# Substitutions in a minibinder for a Nudix hydrolase domain

A histidine projects from a helix of the target, a Nudix hydrolase domain-containing protein from Alphaproteobacteria, and meets the strands of an 83-residue minibinder. All structures and outcomes here are computed rather than measured, with each effect judged by comparing predicted interfaces.

Target sequence: MRVFHKAYVYLTCGSRLLVFEEPDNPAIGLQVPGGTVDPGESYLIAAHREFTEETGLRLHCALTPFFDEDFVVGPKSPNLAGSGEPERPVRGSHRRRMYHARLPRVPAEEWEHFEMTPSFGGDPIRFRLFWLDLSAPRAMDPGNFYAGFGAPLAALRSRLAQELG

Starting binder: MALYFTFKSKKDGYNYSIIADLDGEGIIKVLVIRAAKSDFDPSAGVLRHEDFENSYIEIPKEKVKNMTEEELIEYIRKAVEAR

Each candidate is compared with the parent sequence, the best design so far. Substitutions are always in the binder.

## 1. Positions 5 and 48

What follows from F to H at position 5 and R to K at position 48? F5 only grazes target H60, and R48 target G56.

Computed binding holds level, so the parent sequence stays. H5 makes no lasting contact, while K48 rests against target L57 and W111. Neither original side chain seems to contribute much.

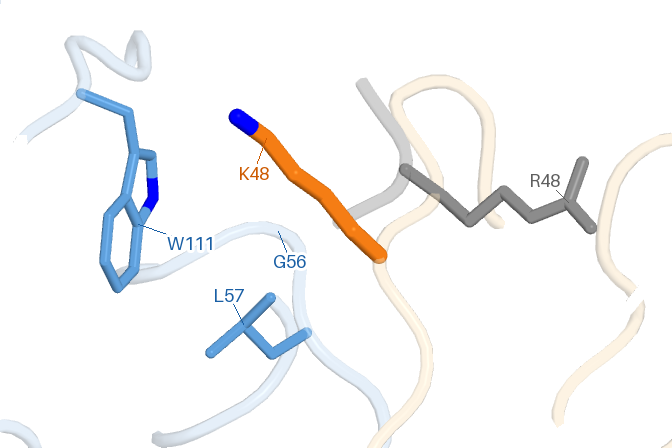
R to K at position 48, with the old side chain gray, the new one orange and target G56, L57 and W111 blue. Dashes in these pictures mark polar contacts in a single prediction; the description keeps to bonds found in a majority of the models.

## 2. Positions 31 and 47

Binder L31 lies against target I45, H48 and R49, and L47 against target G56 and W111. Do L to I at position 31 and L to V at position 47 matter?

The candidate ranks about the same and is set aside. I31 loses target R49, while V47 forms a backbone hydrogen bond with target R58. Gains and losses may cancel.

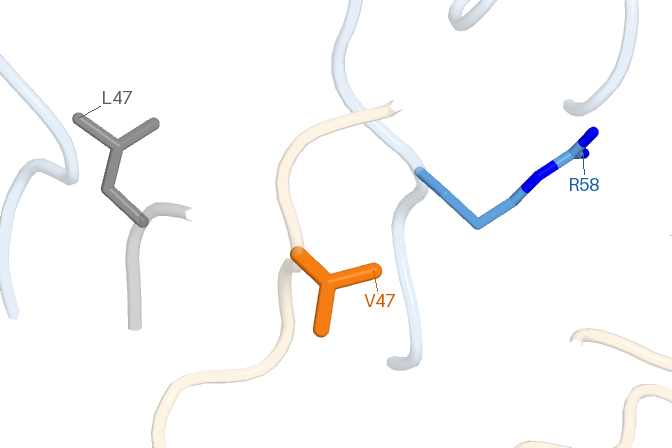
L to V at position 47 beside target R58, with the old binder laid onto the new pose.

## 3. Positions 4 and 21

How do Y to R at position 4 and D to T at position 21 fare? Y4 hydrogen-bonds to target H48 and touches H60, C61 and A62. Binder D21 hydrogen-bonds to target S42 and touches L44 and I45.

The calculation strongly disfavors the pair. No reliable binding arrangement emerges, so contacts cannot show which substitution is responsible.

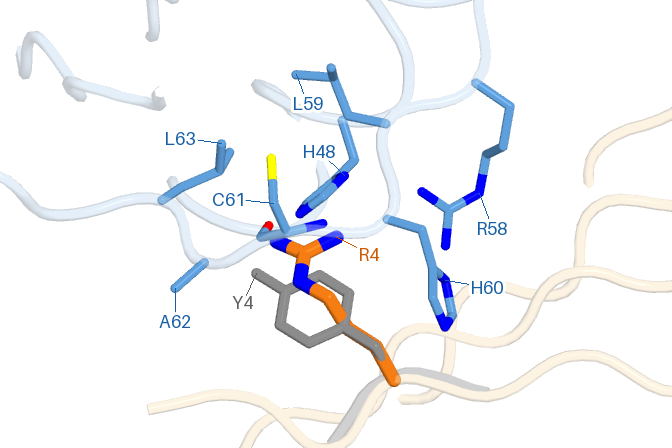
Y to R at position 4, overlaid on the earlier pose near target H48 and H60.

## 4. Positions 19 and 47

Binder I19 sits against target I45 and H48, and L47 against target G56 and W111. What happens with I to L at position 19 and L to Y at position 47?

Computed binding drops sharply, and the binder cannot be placed with confidence. Position 19 may be sensitive to side-chain shape, but the substitutions are not tested apart.

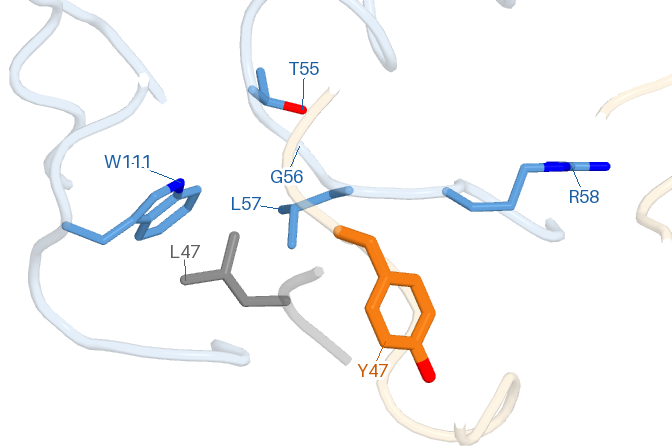
L to Y at position 47, overlaid on the earlier pose near target G56, R58 and W111.

## 5. Positions 19 and 47

What about I to W at position 19 with L to F at position 47? Rings replace the side chains touching target I45 and H48, and G56 and W111, respectively.

This candidate ranks far worse and has no dependable pose. Tryptophan might crowd the target helix, though phenylalanine could share the blame.

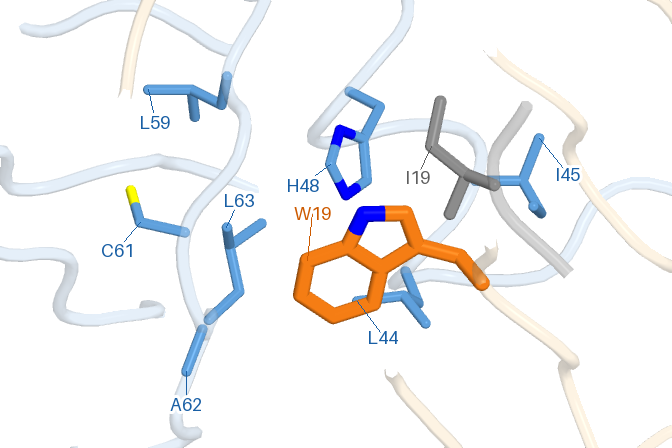
I to W at position 19, with target L44, I45 and H48.

## 6. Positions 4 and 21

Binder Y4 and D21 hydrogen-bond to target H48 and S42, respectively. What is the effect of Y to F at position 4 and D to L at position 21?

The candidate is predicted to bind much more weakly, and its placement is uncertain. Neither new side chain can form those hydrogen bonds, which is one plausible cause.

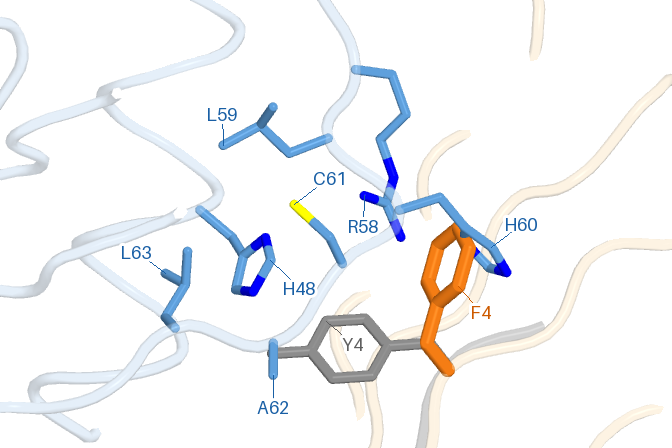
Y to F at position 4, overlaid on the earlier pose near target H48, H60 and C61.

## 7. Position 56

Does Y to F at position 56 change anything? Y56 hydrogen-bonds to target E41 and R49 and leans on I45.

Predicted binding is essentially unchanged, and the parent sequence stays. F56 keeps the contact with target I45, and binder K29 settles against target G40. The hydroxyl apparently adds little, perhaps because water serves its partners equally well.

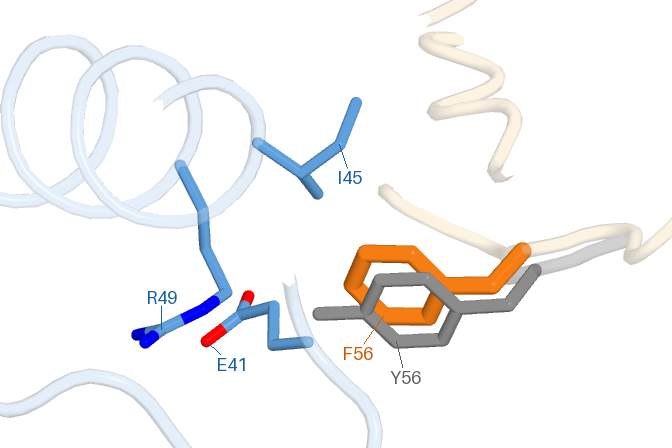
Y to F at position 56, with target E41, I45 and R49.

## 8. Position 48

Binder R48 only brushes target G56. How does R to V at position 48 compare?

The calculation has no real preference, so valine is not kept. V48 skims target G56, L57 and R58, suggesting that a positive charge here matters little in this pose.

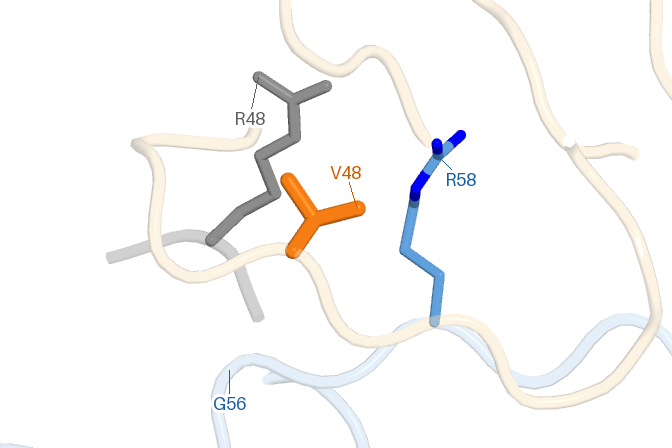
R to V at position 48, with target G56 and R58.

## 9. Positions 4 and 56

What comes of Y to F at position 4 with Y to W at position 56? Y4 hydrogen-bonds to target H48, and Y56 to target E41 and R49.

Computed binding goes down. F4 touches target H60 and C61, W56 touches target I45, and the hydrogen bonds are gone. Their combined loss or tryptophan's bulk could be responsible.

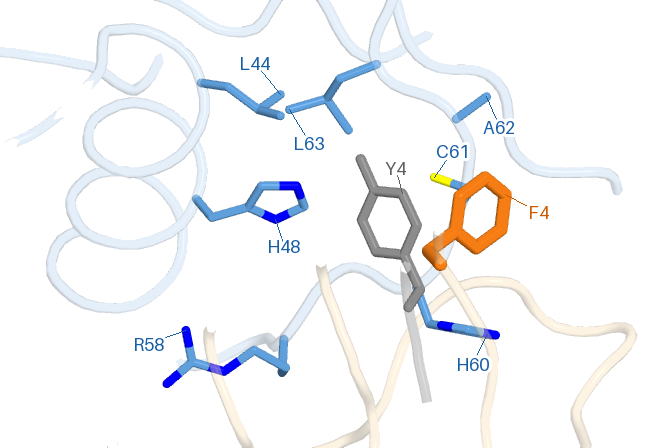
Y to F at position 4, with target H48, H60 and C61.

## 10. Positions 48 and 56

Binder R48 grazes target G56, while Y56 contacts target E41, I45 and R49. What do R to K at position 48 and Y to K at position 56 do?

The candidate is predicted to bind far more tightly and becomes the parent sequence. K56 forms salt bridges with target D38 and E41, despite the like charge of R49 nearby, whereas K48 hardly reaches target H113. Elsewhere, binder F40 meets target R58 and F52 meets target E53.

Pairing lysine with the acidic loop is the likelier explanation, since K48 also appears in the neutral first candidate, though neither substitution is tested alone.

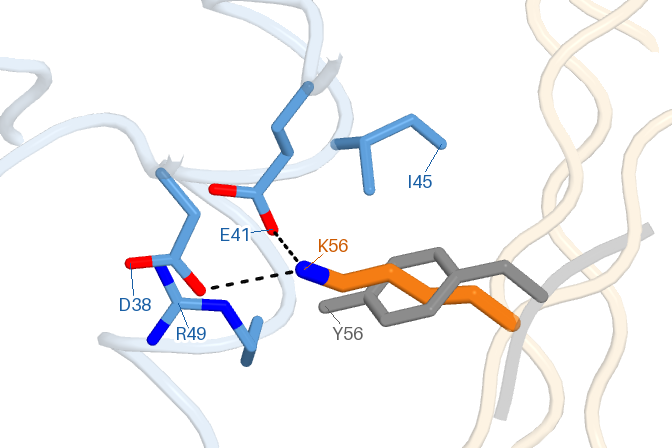
Y to K at position 56, with target D38, E41, I45 and R49.

## 11. Positions 4 and 33

How do Y to F at position 4 and I to Q at position 33 compare? Y4 hydrogen-bonds to target H48 and the backbone of C61 and L63, while I33 touches target T52 and R58.

The ranking hardly moves, and neither is kept. F4 rests on target H48, and Q33 hydrogen-bonds to target T52. The tyrosine's hydrogen bonds seem dispensable here, unless glutamine compensates.

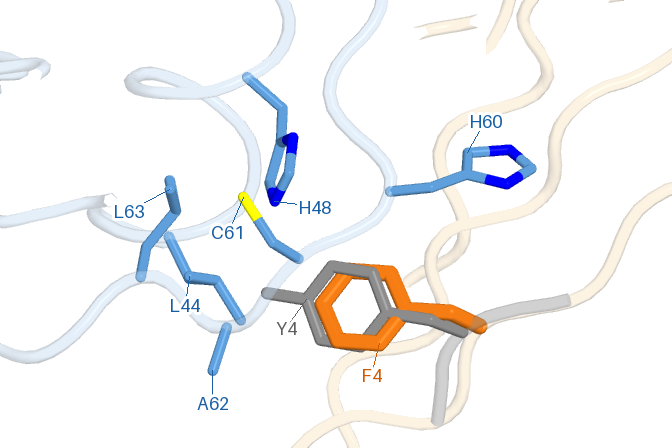
Y to F at position 4, with target H48, C61 and L63.

## 12. Positions 31 and 56

Binder L31 covers target I45, H48 and R49, and K56 pairs with target D38 and E41. What follows from L to I at position 31 and K to S at position 56?

The candidate ranks worse. The binder shifts, I31 retains only target I45, and S56 finds no steady partner. Serine is short and uncharged, so the lost salt bridges probably matter, although isoleucine may contribute.

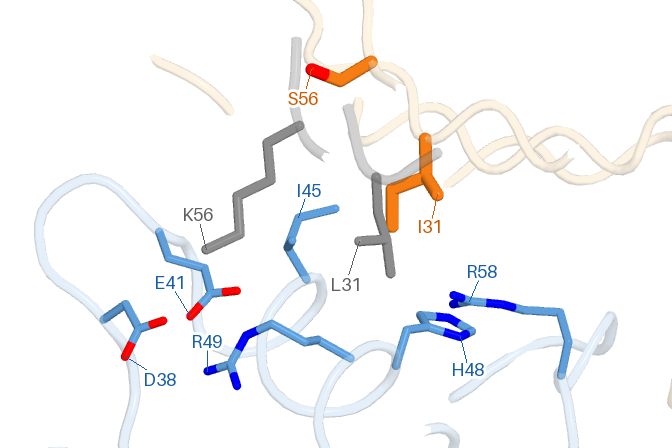
L to I at position 31 and K to S at position 56, with target D38, E41, I45, H48 and R49.

## 13. Position 54

What does N to T at position 54 do? N54 makes only glancing contact with target R49, T52 and E53.

Computed binding goes up, and T54 joins the parent sequence. It hydrogen-bonds to target E53, while binder F52 gains contact with target H113 and K56 with target I45. Threonine's branched side chain suits a strand and may hold its hydroxyl in place for the glutamate.

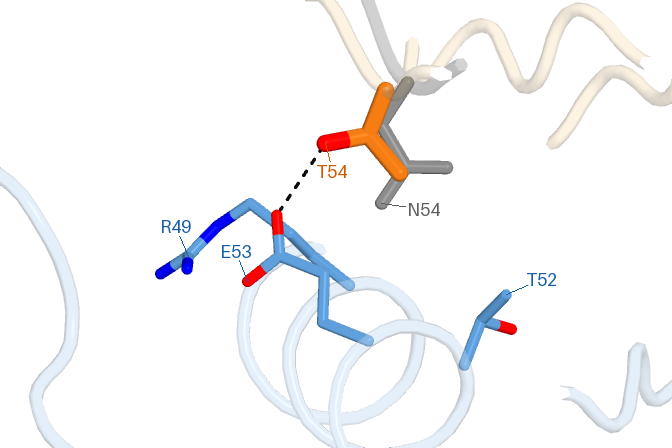
N to T at position 54, with target R49, T52 and E53.

## 14. Positions 4 and 47

Binder Y4 contacts target H48, H60 and C61, while L47 touches target R58 and shares a backbone hydrogen bond with G56. How do Y to M at position 4 and L to Y at position 47 fare?

The calculation favors the pair, and both are carried forward. The binder shifts: M4 touches target H60, and Y47 lies against target R58, hydrogen-bonding backbone to backbone. Binder S17 and I19 also meet R58, and A44 reaches target P107.

The new fit around R58 may explain the gain, but neither substitution can be credited alone. Y47 also occurs in candidate 4, hinting that L19 or the different background causes that drop.

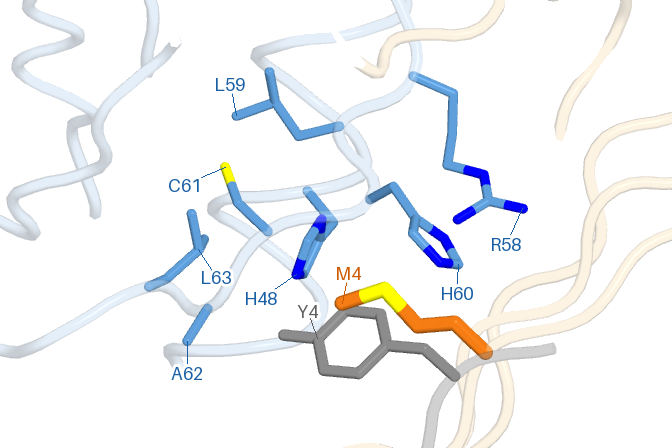
Y to M at position 4, with target H48, R58 and H60.

## 15. Position 19

Binder I19 now rests against target H48 and R58. What is the effect of I to D at position 19?

The candidate is predicted to bind more weakly, even though D19 keeps contact with target H48 and forms a salt bridge with R58. Stripping water from a carboxylate and giving up nonpolar surface probably cost more than the charge pair returns.

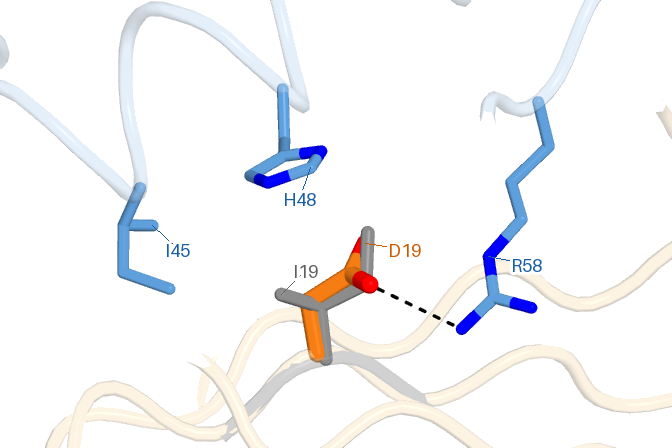
I to D at position 19, with target I45, H48 and R58.

## 16. Positions 44 and 56

What happens with A to L at position 44 and K to Y at position 56? A44 touches target P107, and K56 pairs with target D38 and E41.

This pair is disfavored by the calculation. L44 spreads over target P104, R105 and P107, and Y56 hydrogen-bonds to target E41 and R49. These contacts apparently fail to replace the salt bridges, though binder V46 and K48 also lose their hold on target P107.

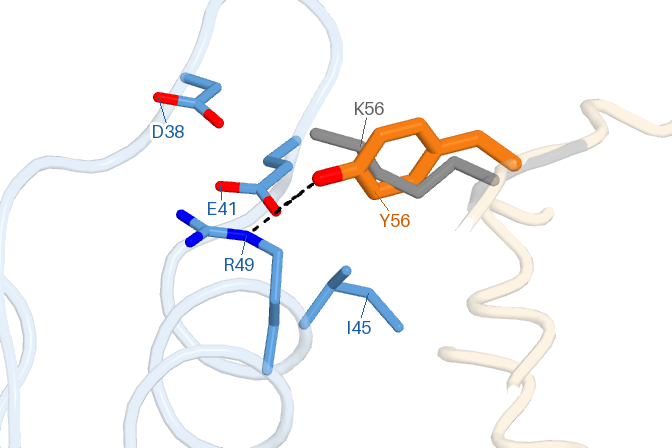
K to Y at position 56, with target D38, E41, I45 and R49.

## The best design and what the target wants

Candidate 14 is the overall best and ranks far better than the start. It carries M4, Y47, K48, T54 and K56.

Final binder: MALMFTFKSKKDGYNYSIIADLDGEGIIKVLVIRAAKSDFDPSAGVYKHEDFETSKIEIPKEKVKNMTEEELIEYIRKAVEAR

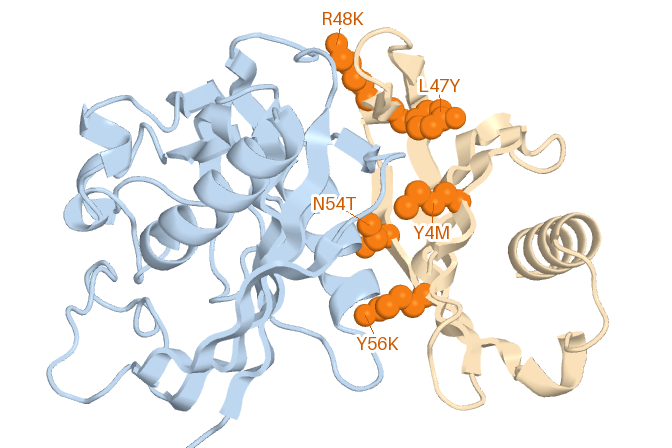
The final complex, with the target pale blue, the binder pale orange and side chains that differ from the start as orange spheres.

The predictions favor lysine at binder position 56, facing target D38 and E41, and threonine at 54, hydrogen-bonded to target E53. Nonpolar I19, L31, I33 and F52 cover the target helix from I45 to E53 and the nearby R58. Binder M4 and Y47 are favored together, in a pose where Y47 and H49 make backbone hydrogen bonds with target R58 and G56. Positions 5 and 48 appear tolerant in the starting pose.

The predictions disfavor aspartate at position 19, despite its salt bridge. Every other candidate that replaces I19, D21 or K56 also ranks worse, although each carries a second substitution. The choices they best support are therefore to keep isoleucine against target H48, aspartate beside target S42 and a long, positive side chain at the acidic loop.